User: How can a nanobody grip a mostly helical surface where tyrosines and greasy side chains sit among charged ones? That is the problem posed by this Sel1 repeat family protein from Gammaproteobacteria.

Target: MNQLNNTFSTWLHIAMLVTVSLSFTACVTTSPKMAEELQLGKRNFEAGYYKRAFQTLLPLAAAGKAEAEYAVGYMYYYGYGVAQDTDTGRFWINKAAEQKYPPAIKALQLMDQQANPAYRAKQQMELITPGVT

Starting nanobody: QVQLVESGGGLVQAGGSLRLSCAASGFNFSVWRMEWYRQAPGKEREGVASISSSGHGTRYADSVKGRFTISRDNAKNTVYLQMNSLKPEDTAVYYCNVAQKLPPPFGRDYWGQGTQVTVSA

The predicted pose of the binder on its target:
């Protein structure tokens, strides 16, 4: 009885301390590595090393980082560091927009406008010189 | 790194001509529609001319039709704007960029320094 009660009480104190420490430590340990890799991908993208940027950002996008999802989607859409694939680009941009990432929401609006026949007809009427298409 | 370098601006009298150049690097230039924009003091940036990736499809703002000609050389990664019959209202900083595009990643709009065109009466 006493050994079982002491073991149970010790387990409860250890579990509470471990729970608090684990929660605090888990937040700290999971953030720095992903943040470093995101900064590396960002720096490579800004420097024009698009294949490196894509290789760094793709795993972060797969892990659900909205900024990386948008960047990978953008890179697919335009063919930066990867063969151009607008459908795959839209897939990743949509994942970022589902997380309410503002550039991705704006990007979907722009892509939907480009797909709208009425909008394209109006844009062509305003912009097209008849002899140049 | 993406770079857009505009050049060829200057001071010219009304009725004169200038040819602008835009040298592009750091992206796949030859597959993109390119545009020229301008921004006069106190005004918003506006589109001026647009050219398809092949160079065969062109569009112009009404204010410049018949006076301006956009062209490109994909071997040199360069887009040009020939400006004839210049008017004082053409006075602006001129910029090139990829045609209306999705917001760039990481929150930065990339514009070149532009090239100043000043048309005196």
């Amino acid at each position: 009885m006493n050994q079982l009660n002491n073991t149970f009480s010790t387990w409860l104190h250890i579990a509470m301390l471990v729970t608090v420490s684990l929660s605090f430590t888990a937040c700290v340990t999971t953030s720095p590595k992903m943040a470093e890799e995101l900064q590396l991908g960002k720096r490579n993208f800004e420097a024009g090393y698009y294949k490196r940027a894509f290789q760094t950002l793709l795993p972060l996008a797969a892990a659900g980082k909205a900024e990386a999802e948008y960047a990978v989607g953008y890179m697919y859409y335009y063919g930066y560091g990867v063969a151009q694939d607008t459908d795959t680009g839209r897939f990743w941009i949509n994942k970022a927009a589902e997380q309410k990432y503002p550039p991705a929401i704006k990007a979907l609006q722009l892509m939907d406008q480009q797909a709208n026949p009425a909008y394209r007809a109006k844009q062509q009427m305003e912009l097209i010189t008849p002899g140049v298409t | 790194q993406v770079q857009l370098v505009e050049s060829g601006g200057g001071l010219v009298q009304a009725g004169g001509s200038l040819r602008l150049s835009c040298a592009a690097s750091g992206f796949n230039f030859s597959v993109w529609r390119m545009e020229w924009y301008r921004q006069a003091p106190g005004k918003e940036r506006e589109g001026v001319a647009s050219i398809s990736s092949s160079g065969h499809g062109t569009r112009y703002a009404d204010s410049v039709k018949g006076r301006f000609t956009i062209s490109r050389d994909n071997a040199k990664n360069t887009v040009y704007l020939q400006m004839n019959s210049l008017k004082p209202e053409d006075t602006a900083v001129y910029y090139c960029n990829v045609a209306q595009k999705l917001p760039p990643p990481f929150g930065r709009d990339y514009w070149g320094q532009g090239t100043q065109v000043t048309v005196s009466a």

Advisor: It must cover nonpolar surface while leaving polar groups with partners. All structures and binding effects here are computed, not measured. Numbering is sequential along each chain, not an antibody scheme. Each trial makes substitutions in the template, the best binder so far.

User: Does the Leu102→Gln, Pro105→Gly variant, altered in CDR3, outperform the starting template?

Advisor: No, it is predicted to underperform. Leu102 normally nestles among target Tyr74, Tyr77, Tyr78, Ala107, Leu110 and Met111, while Pro105 meets target Phe45, Tyr70, Ala71 and Tyr74. The variant has no reliable pose. Lost nonpolar contact and a looser loop are plausible causes, but cannot be separated.

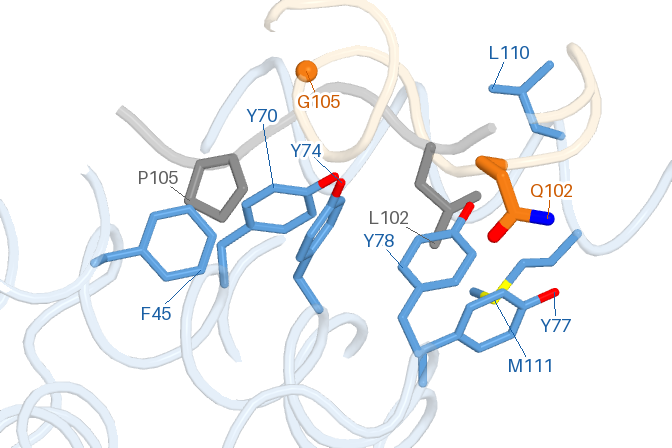
Leu102→Gln and Pro105→Gly overlaid on the earlier pose near target Phe45, Tyr74 and Tyr78, with old side chains gray, new ones orange and target residues blue. Throughout, dashed lines are the polar contacts of just the one model drawn; the text goes by what most predictions agree on, which may be fewer bonds.

User: What do Pro104→Gly and Tyr110→Thr, both in CDR3, do to binding?

Advisor: They strengthen predicted binding, and both enter the template. Position 104 only grazes target Tyr70 and Tyr74 either way. Tyr110 merely brushed target Glu46, whereas threonine rests against target Phe45 and hydrogen-bonds to target Tyr80, as binder Lys101 now does too. The smaller hydroxyl-bearing residue may fit better, though glycine could contribute.

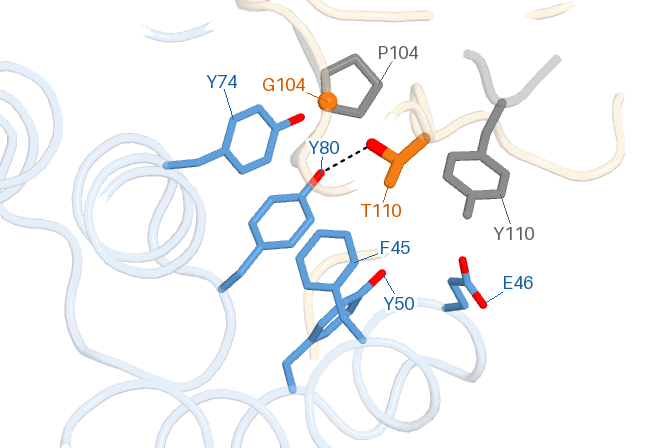
Tyr110→Thr and Pro104→Gly beside target Phe45, Glu46, Tyr74 and Tyr80.

User: Can you check whether Leu102→Ile with Phe106→Leu, also in CDR3, gives the target a stronger partner?

Advisor: No, a weaker one in the model. Ile102 keeps most of leucine's contacts but loses target Met111. Phe106 reaches target Leu38, Lys42, Phe45, Leu57, Glu67 and Ala71, while leucine misses Leu38 and Leu57. Both remain greasy, so shape and reach probably matter.

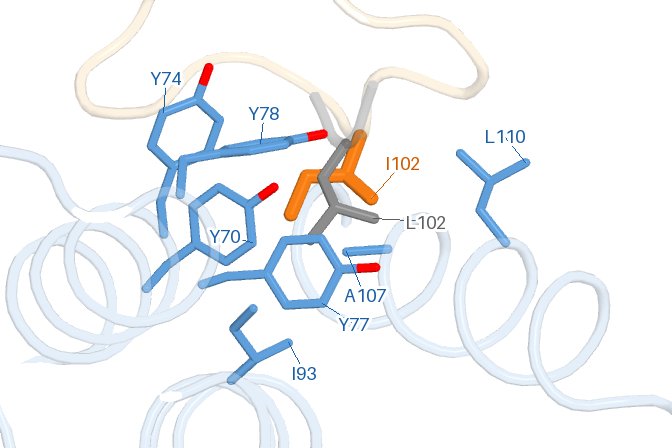
Leu102→Ile among target Tyr74, Tyr77, Tyr78 and Leu110.

User: Does the Gly104→Asp variant outperform the template?

Advisor: No, it is expected to underperform. Aspartate adds a hydrogen bond to target Tyr74, which glycine only skimmed, but binder Lys101 turns to Tyr74 too, abandoning target Tyr78 and Tyr80. The new bonds may not repay that rearrangement or the cost of stripping water from a charge.

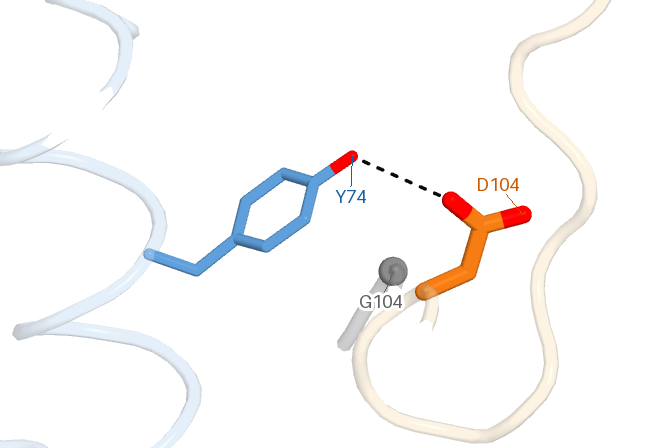
Gly104→Asp next to target Tyr74.

User: What do framework Val48→Leu and CDR2 Ser52→Arg do to binding?

Advisor: They weaken computed binding. Neither original residue has a lasting target contact, nor does Leu48. Arg52 reaches target Gln124, but binder Lys101 loses target Tyr78 and Tyr80, and binder Phe106 loses target Glu67. A peripheral gain seems to come at CDR3's expense.

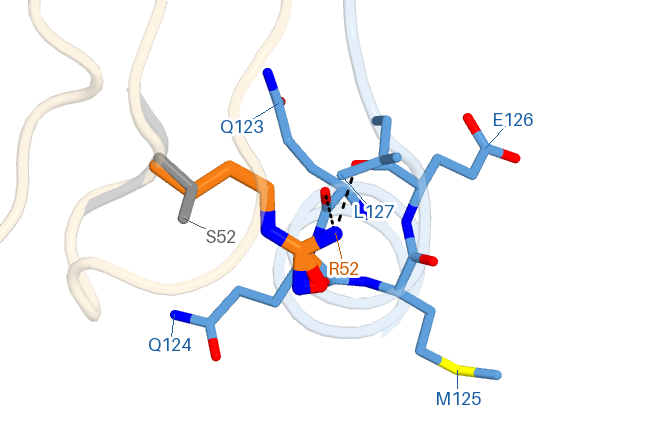
Ser52→Arg near target Gln123, Gln124 and Leu127, with the old binder overlaid on the new pose.

User: Would CDR2 Ser50→Gly with Leu102→Trp give the target a stronger partner?

Advisor: No, a weaker one is predicted. Position 50 stays clear of the target. Trp102 keeps leucine's contacts and adds target Tyr70 and Ile93, while binder Pro103 loses target Ala107. The bulky ring may crowd the loop, or glycine may destabilize the nanobody.

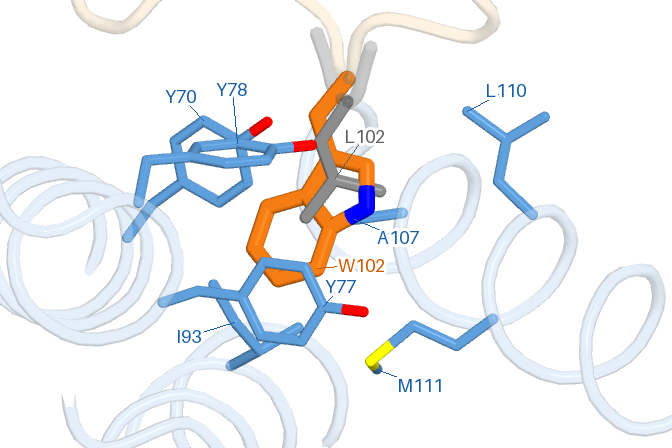
Leu102→Trp among target Tyr70, Tyr77, Tyr78, Ile93 and Met111.

User: Does the CDR3 variant with Gln100→Asp and Gly104→Ile outperform the template?

Advisor: No, it underperforms in the predictions. Asp100 keeps glutamine's hydrogen bond to target Tyr119 but loses the backbone bond to target Gln114. Ile104 gains target Phe45, yet binder Lys101 again leaves target Tyr78 and Tyr80, and binder Arg108 loses some contact with target Glu46. Either substitution could be disturbing the loop.

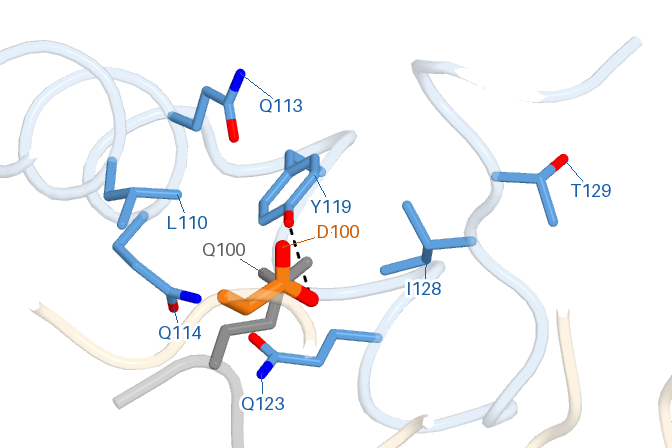
Gln100→Asp near target Gln114 and Tyr119.

User: What do Gln100→Leu and Pro105→Thr do to binding?

Advisor: They weaken modelled binding. Leu100 trades the hydrogen bonds to target Gln114 and Tyr119 for contact with Tyr77, Leu110 and Gln114, plus a backbone bond to Tyr78. Thr105 keeps proline's contacts and adds target Tyr70. However, the pose shifts and binder Lys101 loses its two tyrosine partners, perhaps outweighing the gains.

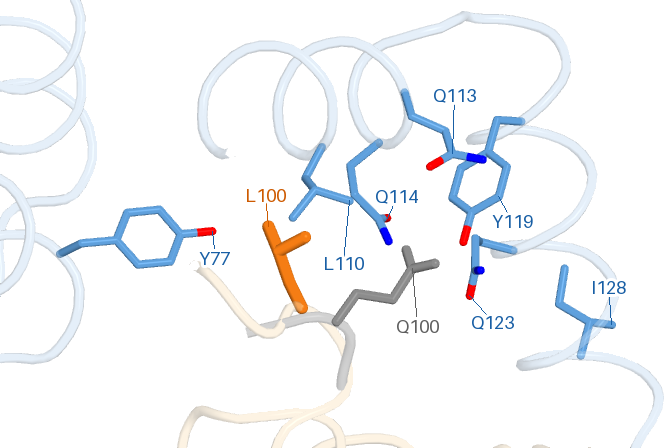
Gln100→Leu near target Tyr77, Leu110, Gln114 and Tyr119.

User: Do Gly26→Tyr and Phe27→Asn in CDR1 give the target a stronger partner?

Advisor: Yes, a stronger one by prediction, and both join the template. The old residues hardly reached the target. Tyr26 now leans on target Tyr78, while Asn27 hydrogen-bonds with target Gln84. Binder Gln3 also engages target Gly79 and Tyr80, and binder Arg33 bonds to target Gln123. Pairing ring with ring and amide with amide plausibly creates another foothold.

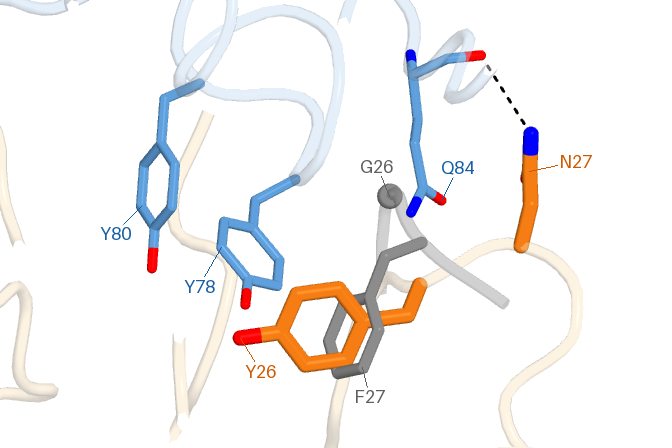
Gly26→Tyr and Phe27→Asn beside target Tyr78, Tyr80 and Gln84, with the old binder overlaid on the new pose.

User: Does the Asn27→Arg, Phe106→Tyr variant outperform the template?

Advisor: No, they are predicted to perform alike, so the template stays. Arg27 still holds target Gln84, though without the bond to its backbone. Tyr106 keeps target Lys42, Phe45 and Ala71 but loses Leu57 and Glu67. Small gains, including binder Pro105 against target Tyr70, may compensate.

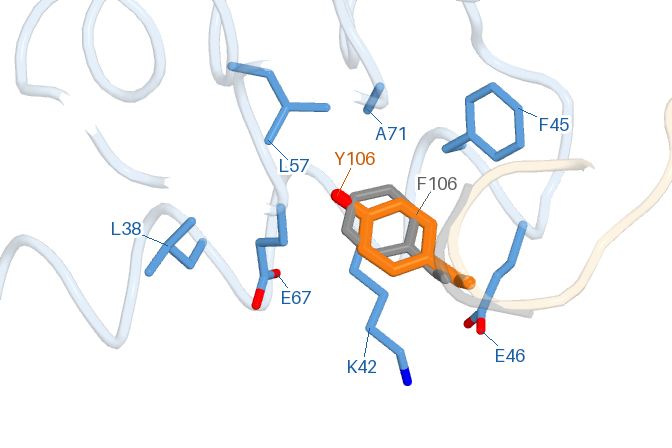
Phe106→Tyr among target Lys42, Phe45, Leu57, Glu67 and Ala71.

User: What does Asn27→Leu do to binding?

Advisor: It weakens predicted binding. Leucine leaves target Gln84 for target Tyr78, which binder Tyr26 no longer touches. Binder Asn28 picks up a backbone bond to Gln84, but binder Gln3 and Arg33 lose hydrogen bonds. A polar residue at 27 seems to keep CDR1 in register.

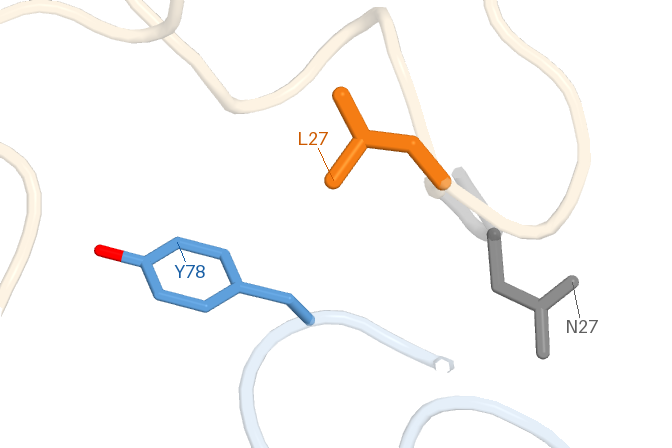
Asn27→Leu beside target Tyr78, with the old binder overlaid on the new pose.

User: Can you check whether Asn27→Phe with CDR3 Lys101→Tyr makes a stronger partner?

Advisor: No, a far weaker one in the model. Tyr101 gives up lysine's bond to target Tyr80 and moves against target Tyr77, Leu110, Met111 and Gln114. Phe27 loses target Gln84, the pose shifts, and binder Gln3 and Tyr26 lose their holds. Both substitutions remove polar links that probably help position the nanobody.

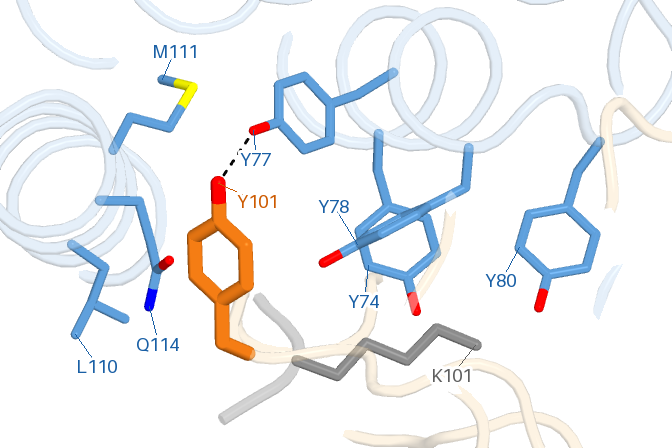
Lys101→Tyr among target Tyr77, Tyr78, Tyr80, Leu110 and Met111.

User: Does the Ser52→Gly, Phe106→Ile variant outperform the template?

Advisor: No, it is computed to underperform badly. Gly52 loses only faint contact with target Gln124 and Leu127. Ile106 keeps target Lys42 and Phe45 and gains Glu46, but loses Leu57, Glu67 and Ala71. A short, branched side chain probably underfills this pocket, though glycine may share the blame.

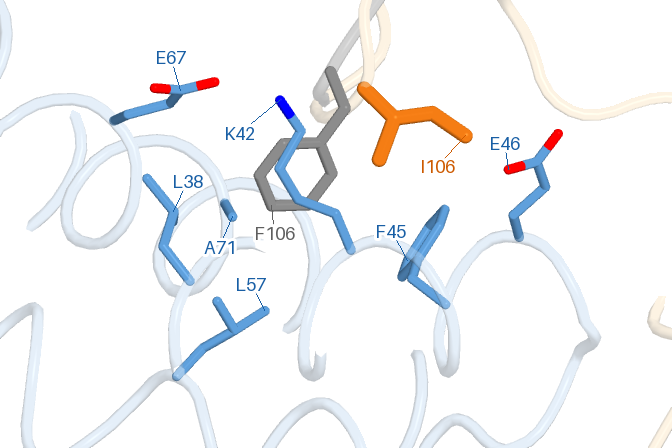
Phe106→Ile near target Lys42, Phe45, Glu46, Leu57 and Ala71.

User: What does Arg108→His in CDR3 do to binding?

Advisor: It greatly strengthens predicted binding and enters the template. Arginine formed a salt bridge with target Glu46. Histidine gives that up but lies against both Glu46 and target Phe45, while binder Phe106 regains target Leu38. A compact, polar ring may suit this half-aromatic, half-acidic spot better than a flexible charge.

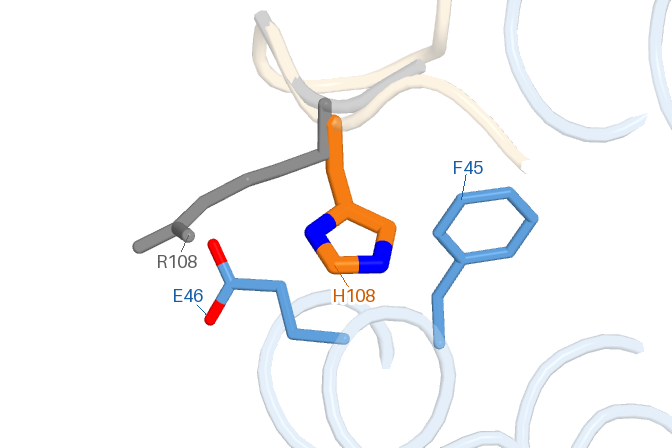
Arg108→His beside target Phe45 and Glu46.

User: Would His108→Phe give the target a stronger partner?

Advisor: No, a far weaker one is expected. Phenylalanine touches the same target residues, Phe45 and Glu46, while binder Phe106 loses Phe45. The contacts hardly explain so large a drop. Perhaps histidine's smaller size or its nitrogens matter beside the glutamate.

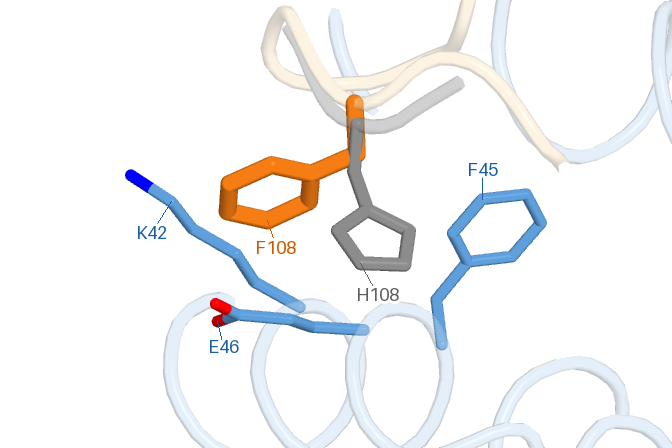
His108→Phe beside target Lys42, Phe45 and Glu46.

User: Does the Tyr26→Gly, His108→Arg variant outperform the template?

Advisor: No, it is predicted to fall far short. Arg108 restores the salt bridge to target Glu46 but loses target Phe45. Gly26 leaves target Tyr78, and binder Asn27 loosens its hold on target Gln84. Arginine already fared much worse than histidine in isolation, so Tyr26's share remains uncertain.

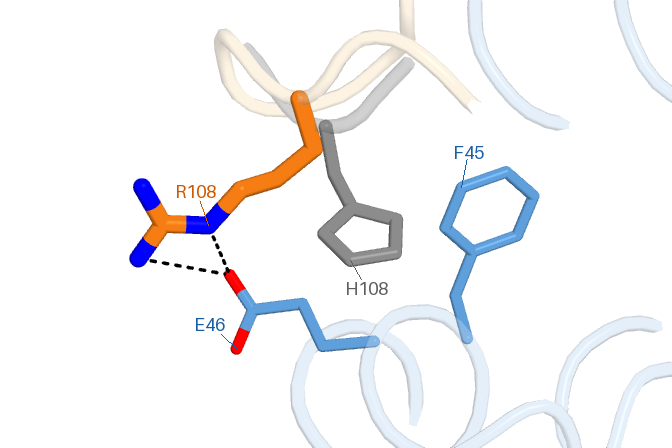
His108→Arg beside target Phe45 and Glu46.

User: What do CDR2 Ser53→Gly and Thr110→Tyr do to binding?

Advisor: They weaken computed binding. Ser53 only brushed target Gln124, and glycine loses that. In this template Thr110 touches target Phe45 and hydrogen-bonds to target Tyr74 and Tyr80, whereas tyrosine keeps only Phe45. Binder His108 also loses its contacts, suggesting that the larger ring displaces it.

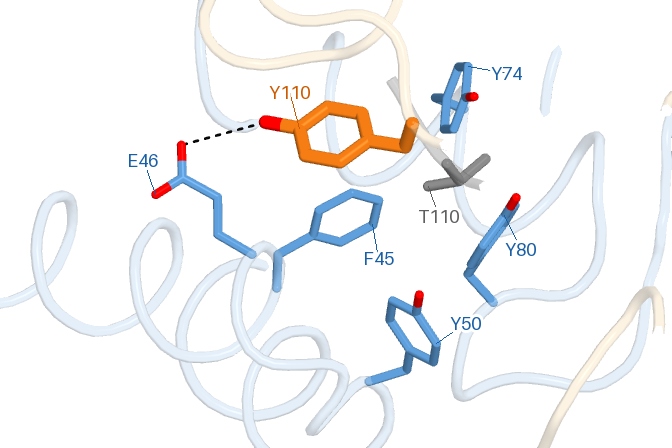
Thr110→Tyr near target Phe45, Glu46, Tyr74 and Tyr80.

User: Which design comes out best overall, and what does this target want?

Advisor: The best carries Gly26→Tyr, Phe27→Asn, Pro104→Gly, Arg108→His and Tyr110→Thr. It has a confidently modelled interface and is predicted to bind far better than the start.

Final nanobody: QVQLVESGGGLVQAGGSLRLSCAASYNNFSVWRMEWYRQAPGKEREGVASISSSGHGTRYADSVKGRFTISRDNAKNTVYLQMNSLKPEDTAVYYCNVAQKLPGPFGHDTWGQGTQVTVSA

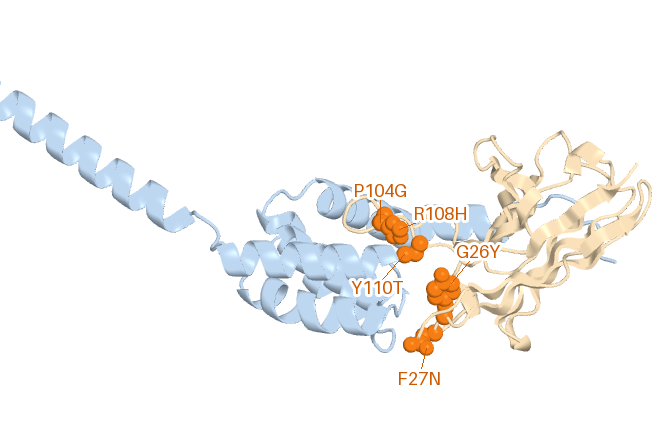
The whole final complex, with the target pale blue, the binder pale orange and side chains that differ from the start as orange spheres.

The predictions favor a nonpolar CDR3 core: Leu102 among the target's tyrosines, Leu110 and Met111, Pro103 with its backbone bonded to target Tyr70, Pro105 against target Phe45, and an aromatic ring at 106, with phenylalanine reaching target Leu57. Around that core they favor glycine at 104, histidine at 108 beside target Phe45 and Glu46, and polar links from Gln100 to target Tyr119 and from Lys101 and Thr110 to target Tyr80. In CDR1, they favor Tyr26 on target Tyr78 and a polar residue at 27 for target Gln84.

They disfavor aspartate at 104, leucine at 27, and arginine or phenylalanine at 108. Less certainly, because these came paired with other substitutions, they disfavor replacing Leu102, shrinking Phe106 or enlarging Thr110. Above all, they argue against adding contacts that dislodge the ones already holding the loops in place.